# Shaping a helical minibinder to a cyclo-ligase surface

A glutamate projects from a helix of the 5-formyltetrahydrofolate cyclo-ligase of Myxococcia, beside a patch of small and nonpolar side chains. This surface was the target of a 90-residue minibinder. All structures and binding outcomes were computed, not measured.

Target sequence: MTFCVEFCLFQDKAPCVERCIHPNQRNRRFYMDIDVKGAKDALRQEMMTRRASISPEEATQAGLAICDQLAQLSYPREVVCSLYWSIKREIDAQPMLSFFAQRGATLCLPVTVSGTAPLLFRRWAPGDPLVKGGFGTRIPEASAPEMIPNVMIVPLLAFTRRGGRLGYGKGHFDRTIQGLRARGDVLVVGVAYAFQEVEVLPLEQTDEPLDWILTPQNMFNCRGEEEGGM

Starting binder: QIEDEYEQFVRDLEALARALRFDPRELERLLEKAWREDFQELFRRLRELRESGEGGEEEIRRVEQRIKNYMAINHYAISVKIFENYERNQ

In silico complex, binder last:
């Protein structure tokens, strides 16, 4: 019950007991009357509603515009780039796939292993066959070599300029980014429409921020020298 | 009605801000920004739909649901700012 002391300063407004249910989530203790899950669901729903108004042509133009910004980033000498196969009016990944292929990058696509495991990555190049994967995804054939990416292009539903992201709620990318960063350097780039920016995200506990977020109009360096240890 | 829910959403944040000694001018700025960016156009659209009857009850419900979503989003975002300010001043 020690975690309720600050809410007990609310004489007229503080049923403190329910605010103390989760003592290992200190930041969330102060906000338990705030429906975090409800706020996340509302934000996902709103962002999907707004994204649904994007035409296929607009999604492709967004992908092309992001390629101009991708050209401004610094890359390792030998790029192994993970991209995604676009769904539901996500920014069209095809221009970005071409961008990296033309620069000699090895490409890979994420493969869902199970609901709790990090993503696996399998090599894929334009023209290679794709098969049905989990959650409506398209994935490389099982015979395709496994890869470890050093550049990840990540879709999202909402973001902050500091690199917070809201995904579809399955957590696969979050676990994967954490694992890859524990193994070595990886450049993690979120791609989004400008309308997906928010000032405050309802966040899970220890999501690592993205390194960059690119919109068709802007580049956001999320790690900065002070945070990223240039 | 959704207008009553919006007024209650504002009153709830005003009460929280007062309880935690958040600057009422800053709260007004946050609520004005939320109105301008998230609510104003949706309420304008809702009035048009009610006056014209166009789109029927389904379109009215979709607009009302978007307003409810933005209330949940802004309640979270503004409450976080109020609590962070309170913690900073302890």
């Amino acid at each position: 019950m020690t975690f309720c002391v600050e809410f007990c300063l609310f004489q007229d407004k503080a049923p403190c007991v329910e605010r103390c249910i989760h003592p290992n989530q200190r930041n969330r203790r102060f906000y338990m009357d705030i429906d975090v899950k409800g706020a996340k669901d509302a934000l996902r729903q709103e962002m999907m509603t707004r994204r649904a108004s994007i035409s296929p042509e607009e999604a492709t133009q967004a992908g092309l515009a992001i390629c101009d910004q991708l050209a401004q980033l610094s890359y390792p000498r030998e790029v192994v780039c993970s991209l995604y196969w676009s769904i539901k009016r996500e920014i069209d990944a095809q221009p970005m796939l071409s961008f990296f292929a033309q620069r000699g990058a090895t490409l890979c696509l994420p493969v869902t292993v199970s609901g709790t495991a990090p993503l696996l990555f399998r090599r894929w190049a334009p023209g290679d066959p794709l098969v049905k994967g989990g959650f409506g995804t398209r994935i490389p054939e099982a015979s395709a070599p496994e890869m470890i990416p050093n550049v990840m292009i990540v879709p999202l539903l909402a973001f902050t300029r500091r690199g917070g992201r809201l995904g579809y709620g399955k957590g696969h990318f979050d676990r994967t980014i954490q694992g890859l960063r524990a193994r070595g350097d990886v450049l993690v780039v979120g791609v989004a429409y400008a309308f997906q920016e928010v000032e405050v995200l309802p966040l899970e506990q220890t999501d690592e921020p993205l390194d960059w977020i690119l919109t068709p109009q802007n580049m956001f360096n999320c790690r900065g020298e002070e945070e990223g240890g240039m | 009605q959704i207008e009553d829910e919006y007024e209650q959403f504002v009153r709830d944040l005003e009460a929280l801000a007062r309880a935690l000694r958040f600057d009422p001018r800053e709260l007004e700025r946050l609520l004005e920004k939320a109105w301008r960016e998230d609510f104003q156009e949706l309420f304008r659209r809702l009035r048009e739909l009610r006056e014209s009857g166009e789109g029927g009850e389904e379109e009215i419900r979709r607009v009302e649901q978007r307003i409810k979503n933005y209330m949940a989003i802004n309640h979270y975002a503004i409450s976080v700012k109020i609590f962070e300010n309170y913690e900073r001043n302890q």

The glutamate, target E46, initially met binder R66 and Y70. The binder's third helix, which carried both, also laid I73 against target A42 and L43, and Y76 against target V36, A39, V200 and P202. Each round altered the working design, the best binder up to that point.

## Round 1: R66->M/I73->M/F83->L

The R66->M/I73->M/F83->L variant was predicted to bind far more weakly than the starting design, which was retained. No reliable binding mode emerged. Methionine could not reproduce the salt bridge from binder R66 to target E46, but two nonpolar contacts changed as well, including that of binder F83 with target F30, Y31 and I34.

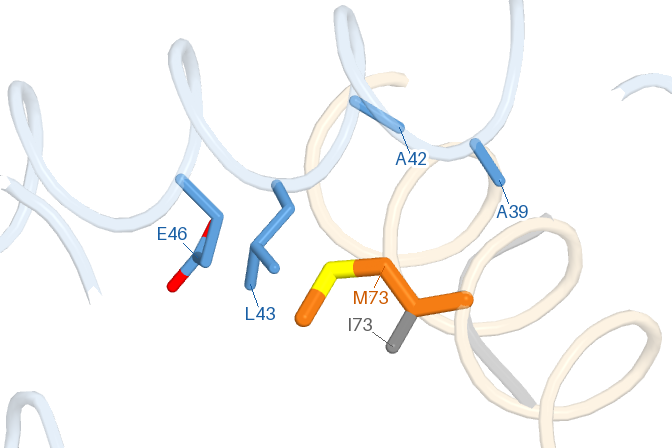
I73->M on the earlier pose near target A42, L43 and E46, with the old side chain gray, the new one orange and target residues blue. Throughout, dashed lines are the polar contacts of just the one model drawn; the discussion ignores those that don't recur across predictions.

## Round 2: I73->Y/F83->Y/E87->I

With I73->Y/F83->Y/E87->I in place, the binder underperformed in the prediction and was set aside. In a shifted pose, binder Y73 left target A42 and reached V198 and V200, hydrogen-bonding to the latter's backbone. Binder Y83 kept only target I34, and position 87 remained free. The new bond apparently did not repay the lost packing.

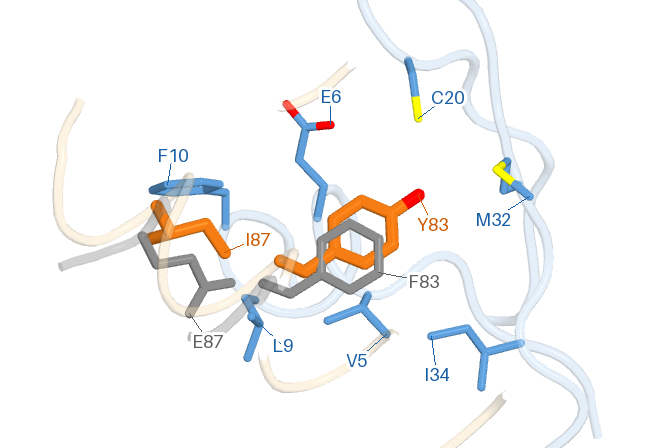
F83->Y/E87->I near target F10, M32 and I34.

## Round 3: A19->N/N69->Y/A72->M

Adding A19->N/N69->Y/A72->M was expected to weaken binding greatly, and the variant, which could not be placed with confidence, was dropped. Binder N69 had hydrogen-bonded to target Q45, A72 had grazed target A39 and A42, and A19 had no steady partner. Two larger side chains may have crowded the target helix.

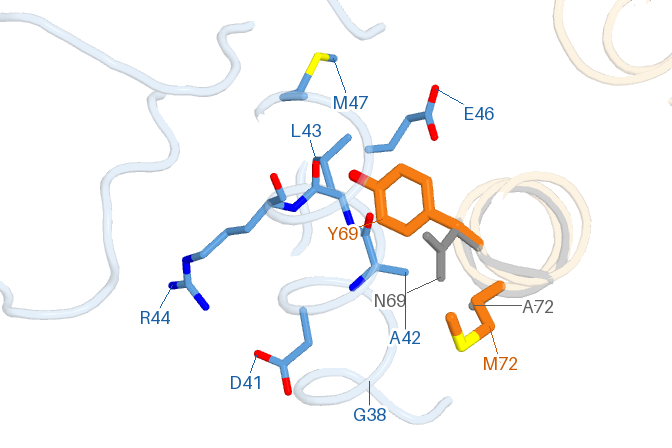
N69->Y/A72->M on the earlier pose near target G38, A42 and E46.

## Round 4: L16->R/K33->R/F83->W

The L16->R/K33->R/F83->W variant was a stronger predicted binder and became the working design. As the pose moved, previously unengaged binder position 16 gained packing and a backbone hydrogen bond with target F30. Binder R33 turned a glancing contact with target E199 into a salt bridge, and W83 lay against target N27, R28 and Y31. Arginine's reach and tryptophan's broad ring could each have helped.

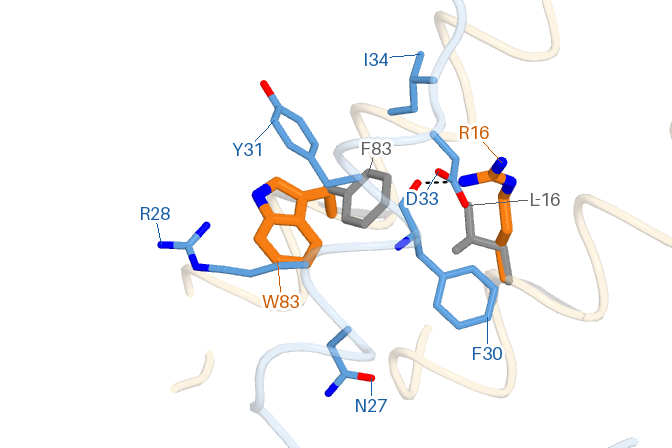
F83->W/L16->R near target R28, F30 and Y31, with the old binder laid onto the new pose.

## Round 5: E3->R/E28->G

With E3->R/E28->G, the binder roughly matched the working design in predicted binding and did not replace it. The pose shifted, and binder residues 3 and 19 lost contact with target F3 and F30, respectively, suggesting that those contacts mattered little. Position 28 had no steady partner either way.

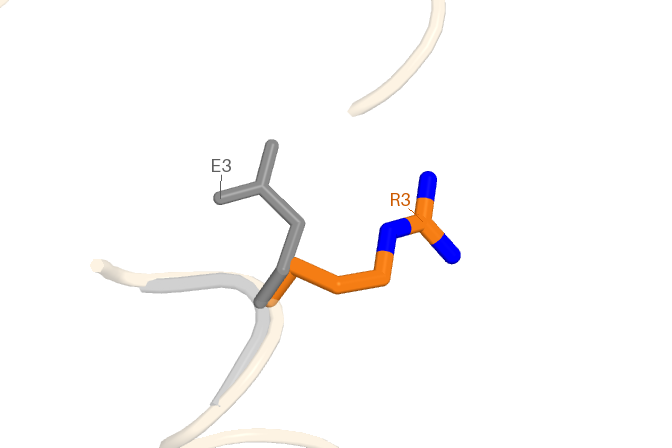
E3->R, with the old binder laid onto the new pose and no target residue close enough to draw.

## Round 6: E14->R/Y70->N/A72->K

Adding E14->R/Y70->N/A72->K tightened predicted binding, and all three were carried forward. Binder N70 preserved the hydrogen bond to target E46 with a smaller side chain, K72 rested against target A42, and R14 merely brushed target V5. The adjusted pose brought binder I73 against target E46 and paired binder D38 with target R50, although binder R66 also approached that like charge. A better fit along the target helix may explain the gain.

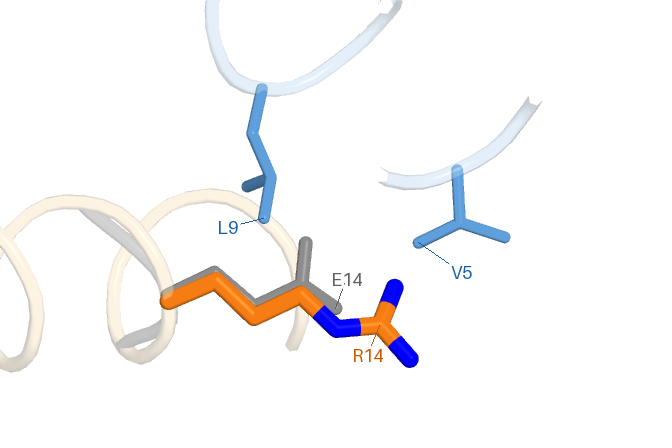
E14->R near target V5 and L9, with the old binder laid onto the new pose.

## Round 7: R14->L/Y76->P

The R14->L/Y76->P variant was a much weaker binder in the model, lacked a dependable pose and was discarded. Binder R14 was peripheral, whereas Y76 had spanned target I34, V36, A39 and V200 through P202. Proline offers little of that surface and disrupts helical hydrogen bonding, making it the likelier cause.

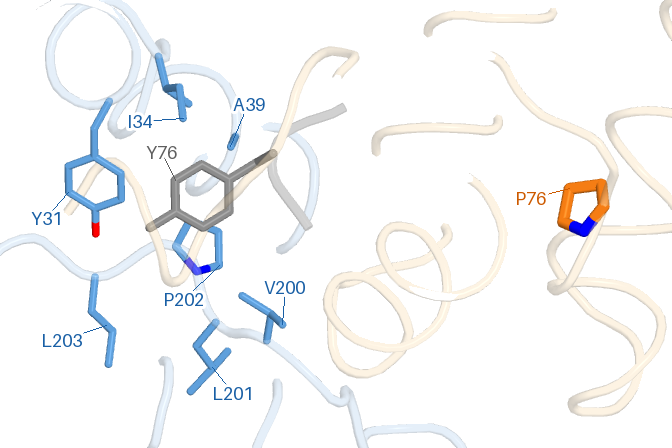
Y76->P on the earlier pose near target I34, A39, V200 and P202.

## Round 8: L20->K/Y76->R/W83->F

With L20->K/Y76->R/W83->F, predicted binding fell far below that of the working design, which stood. The complex was too uncertain to yield contacts. Arginine at binder position 76 would bring charge into a nonpolar patch, although the smaller ring at 83, beside target Y31, or the lysine at noncontacting position 20 could also have contributed.

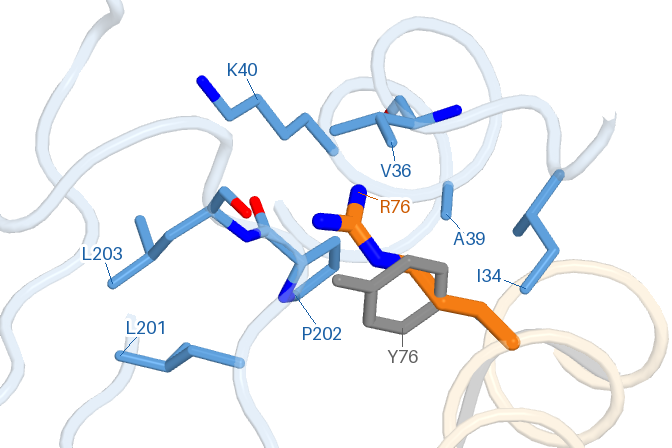
Y76->R on the earlier pose near target V36, A39, K40 and P202.

## Round 9: R33->S/K81->D

Adding R33->S/K81->D was expected to make binding much weaker, and the pair was rejected. Binder R33 and K81 had both formed salt bridges with target E199. Removing both positive charges and introducing a negative one plausibly explains why no convincing complex formed.

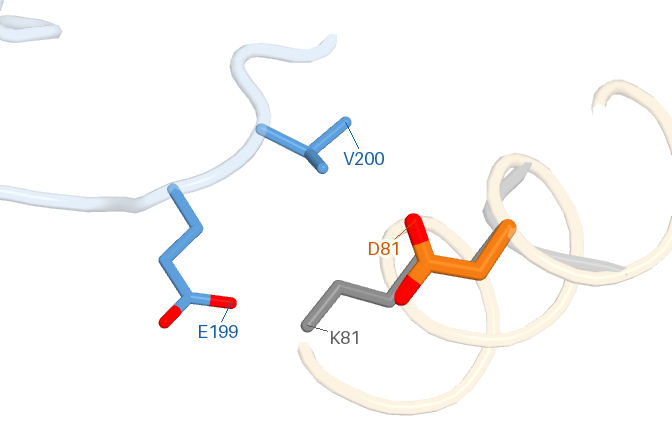
K81->D on the earlier pose near target E199 and V200.

## Round 10: R14->F/W83->Y

The R14->F/W83->Y variant bound far less well in the prediction and was not kept. Its placement was unresolved. Binder W83 had touched target Y31, and R14 had only skimmed target V5; such modest contacts do not readily explain so large a loss.

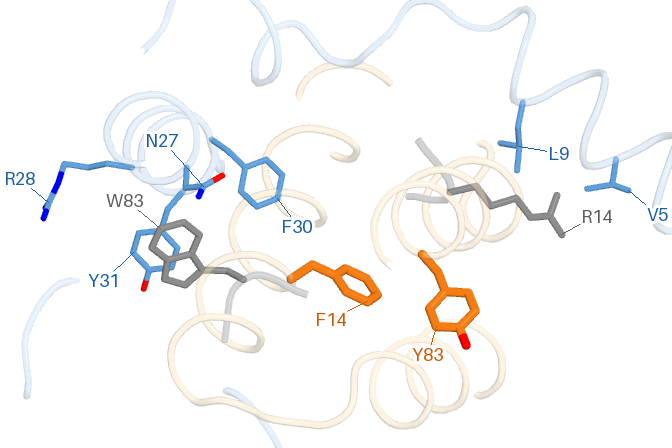
W83->Y/R14->F on the earlier pose near target V5, F30 and Y31.

## Round 11: R11->K/R18->M/I73->L

With R11->K/R18->M/I73->L, the binder fell well short of the working design's predicted affinity and was abandoned. Neither new first-helix residue held the target. Binder L73 kept target A42 and L43 but exchanged E46 for A39. The altered pose broke the salt bridges from binder D38 and K81 and separated binder V80 from target V200. Leucine's different branching may have unsettled the fit, though it was not tested alone.

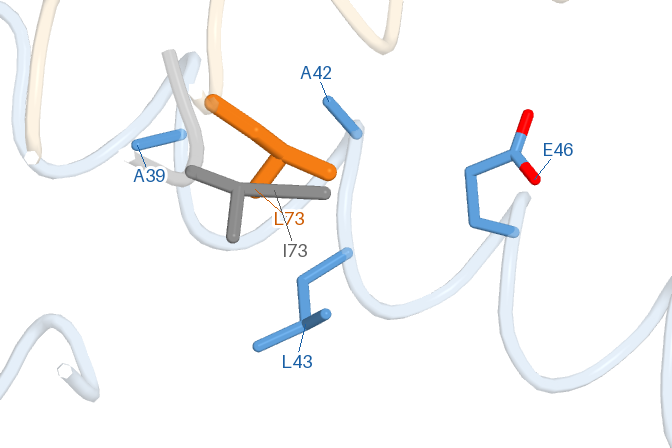
I73->L near target A39, A42, L43 and E46.

## Round 12: R11->Y/D38->F

Adding R11->Y/D38->F sharply weakened computed binding and left no credible pose, so the working design remained. Binder R11 had made only slight contact with target L9. Phenylalanine at 38 could not supply the salt bridge to target R50, probably the more important loss.

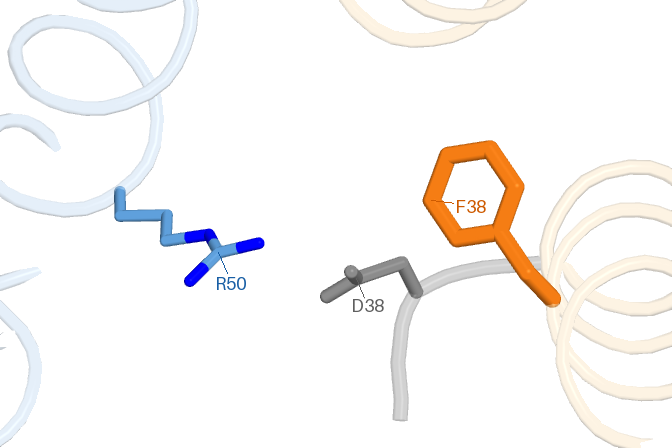
D38->F on the earlier pose beside target R50.

## Round 13: R14->M/R66->L/K72->D

The R14->M/R66->L/K72->D variant was a far poorer predicted binder, with no trustworthy placement, and went no further. Besides changing peripheral position 14, it removed the salt bridge from binder R66 to target E46 and made position 72, beside target A42, acidic. Both charge changes could disfavor approach to the glutamate.

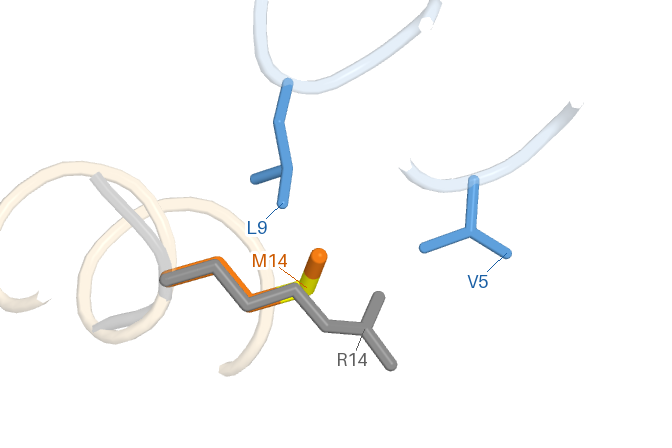
R14->M on the earlier pose near target V5 and L9.

## Round 14: F22->V/E59->Q

With F22->V/E59->Q, the binder outperformed the working design in the model and replaced it. Neither binder position, 22 in a loop or 59 in the third helix, steadily touched the target before or after. The pose shifted, but the contacts do not explain the gain.

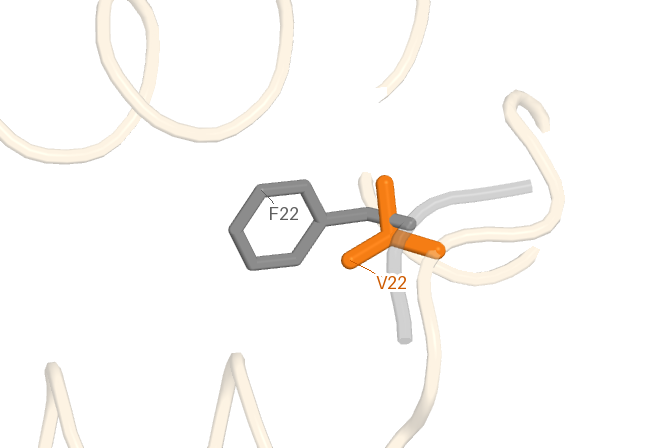
F22->V, with the old binder laid onto the new pose and no target residue within drawing range.

## Round 15: W35->E/N69->L

Adding W35->E/N69->L made predicted binding much weaker, and neither substitution was kept. Binder L69 touched target A42 and Q45 but lost the hydrogen bond to Q45. As the pose changed, binder A77 gained target V200 and W83 lost target F30. Position 35 had no steady target contact, though replacing its tryptophan might have disturbed the binder's own packing.

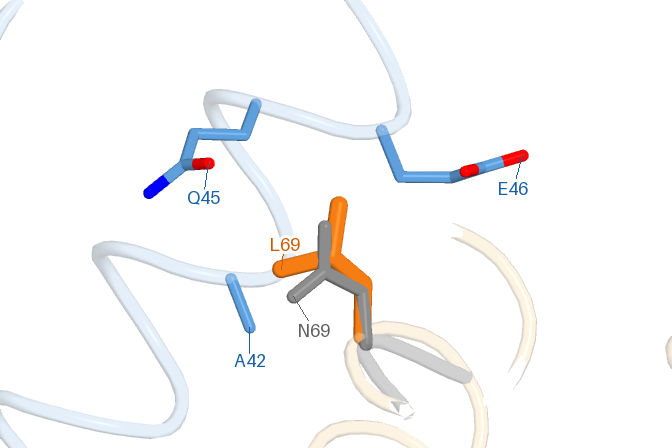
N69->L near target A42, Q45 and E46, with the old binder laid onto the new pose.

## Round 16: E26->Y/K81->I

The E26->Y/K81->I variant was predicted to bind more strongly and became the working design. Binder position 81 traded its salt bridge with target E199 for nonpolar contact with V200, while position 26 stayed free. In the new pose, binder A77 also met target V200, W83 reached target I21, R16 regained its bond to the target F30 backbone, and S79 left target I34. With binder R33 still paired to target E199, covering the valine may have been worth more than a second salt bridge.

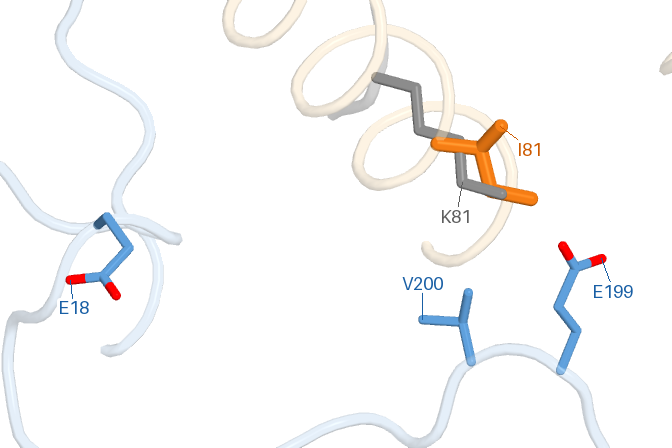
K81->I near target E18, E199 and V200.

## Round 17: R21->E/R66->F

With R21->E/R66->F, the binder greatly underperformed in the prediction, found no well-defined pose and was rejected. Binder loop residue R21 had no steady target partner, whereas R66 had engaged target E46 and T49. Phenylalanine would relieve repulsion from target R50 but forfeit the salt bridge, apparently a poor exchange.

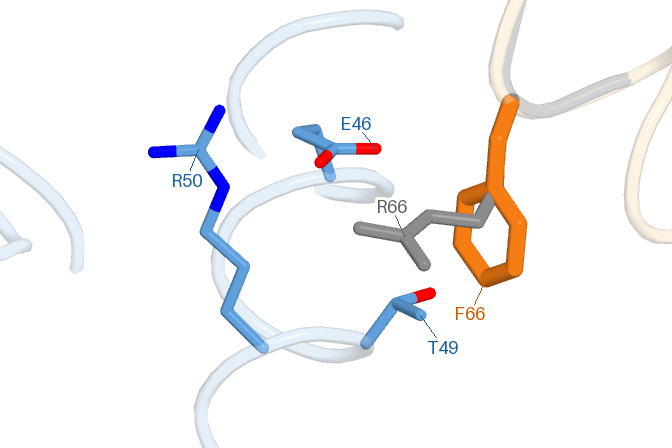
R66->F on the earlier pose near target E46, T49 and R50.

## Round 18: I81->K/W83->E

Adding I81->K/W83->E weakened predicted binding, so the working design was unchanged. Binder K81 restored the salt bridge to target E199 while still touching V200, but E83 gave up target I21 and only grazed I34. The shifted pose also detached binder R16 from target F30 and binder E84 from target R19, suggesting that the large ring had supported this end of the interface.

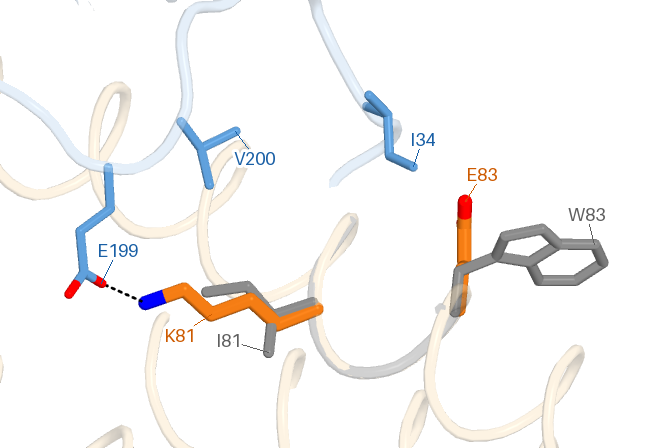
W83->E/I81->K near target I34, E199 and V200, with the old binder laid onto the new pose.

## The resulting design

The best design combined the substitutions of rounds 4, 6, 14 and 16. It had a confidently modelled interface and far better predicted binding than the start.

Final binder: QIEDEYEQFVRDLRARARALRVDPRYLERLLERAWREDFQELFRRLRELRESGEGGEEQIRRVEQRIKNNMKINHYAISVIIWENYERNQ

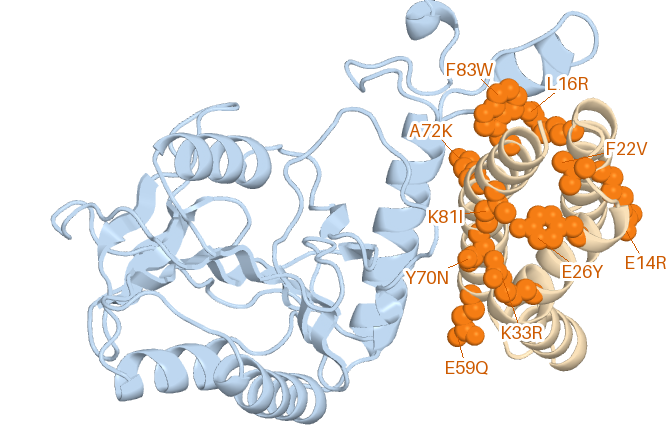
The whole complex, with the target pale blue, the binder pale orange and side chains that differ from the start as orange spheres.

## What the predictions favored

Substitutions were always tested together, so individual preferences remain inferences. The predictions favored a nonpolar face on the binder's third helix: I73 against target A42 and L43, aromatic Y76 across target I34, V36, A39 and P202, and A77, V80 and I81 around target V200. Large, aromatic W83 extended this face, though its partners varied with the pose.

Complementary polar groups surrounded that center. Binder R66 and N70 engaged target E46, N69 hydrogen-bonded to target Q45, and R16 bonded to the target F30 backbone. Binder D38, R33 and E84 paired with target R50, E199 and R19, respectively.

The predictions disfavored variants with nonpolar residues at binder positions 38 or 66, tyrosine or leucine at 69, a replacement for I73, proline or arginine at 76, or a smaller residue in place of W83. Target E199 appeared able to spare one positive partner, but the variant that removed both and added an acid fared far worse.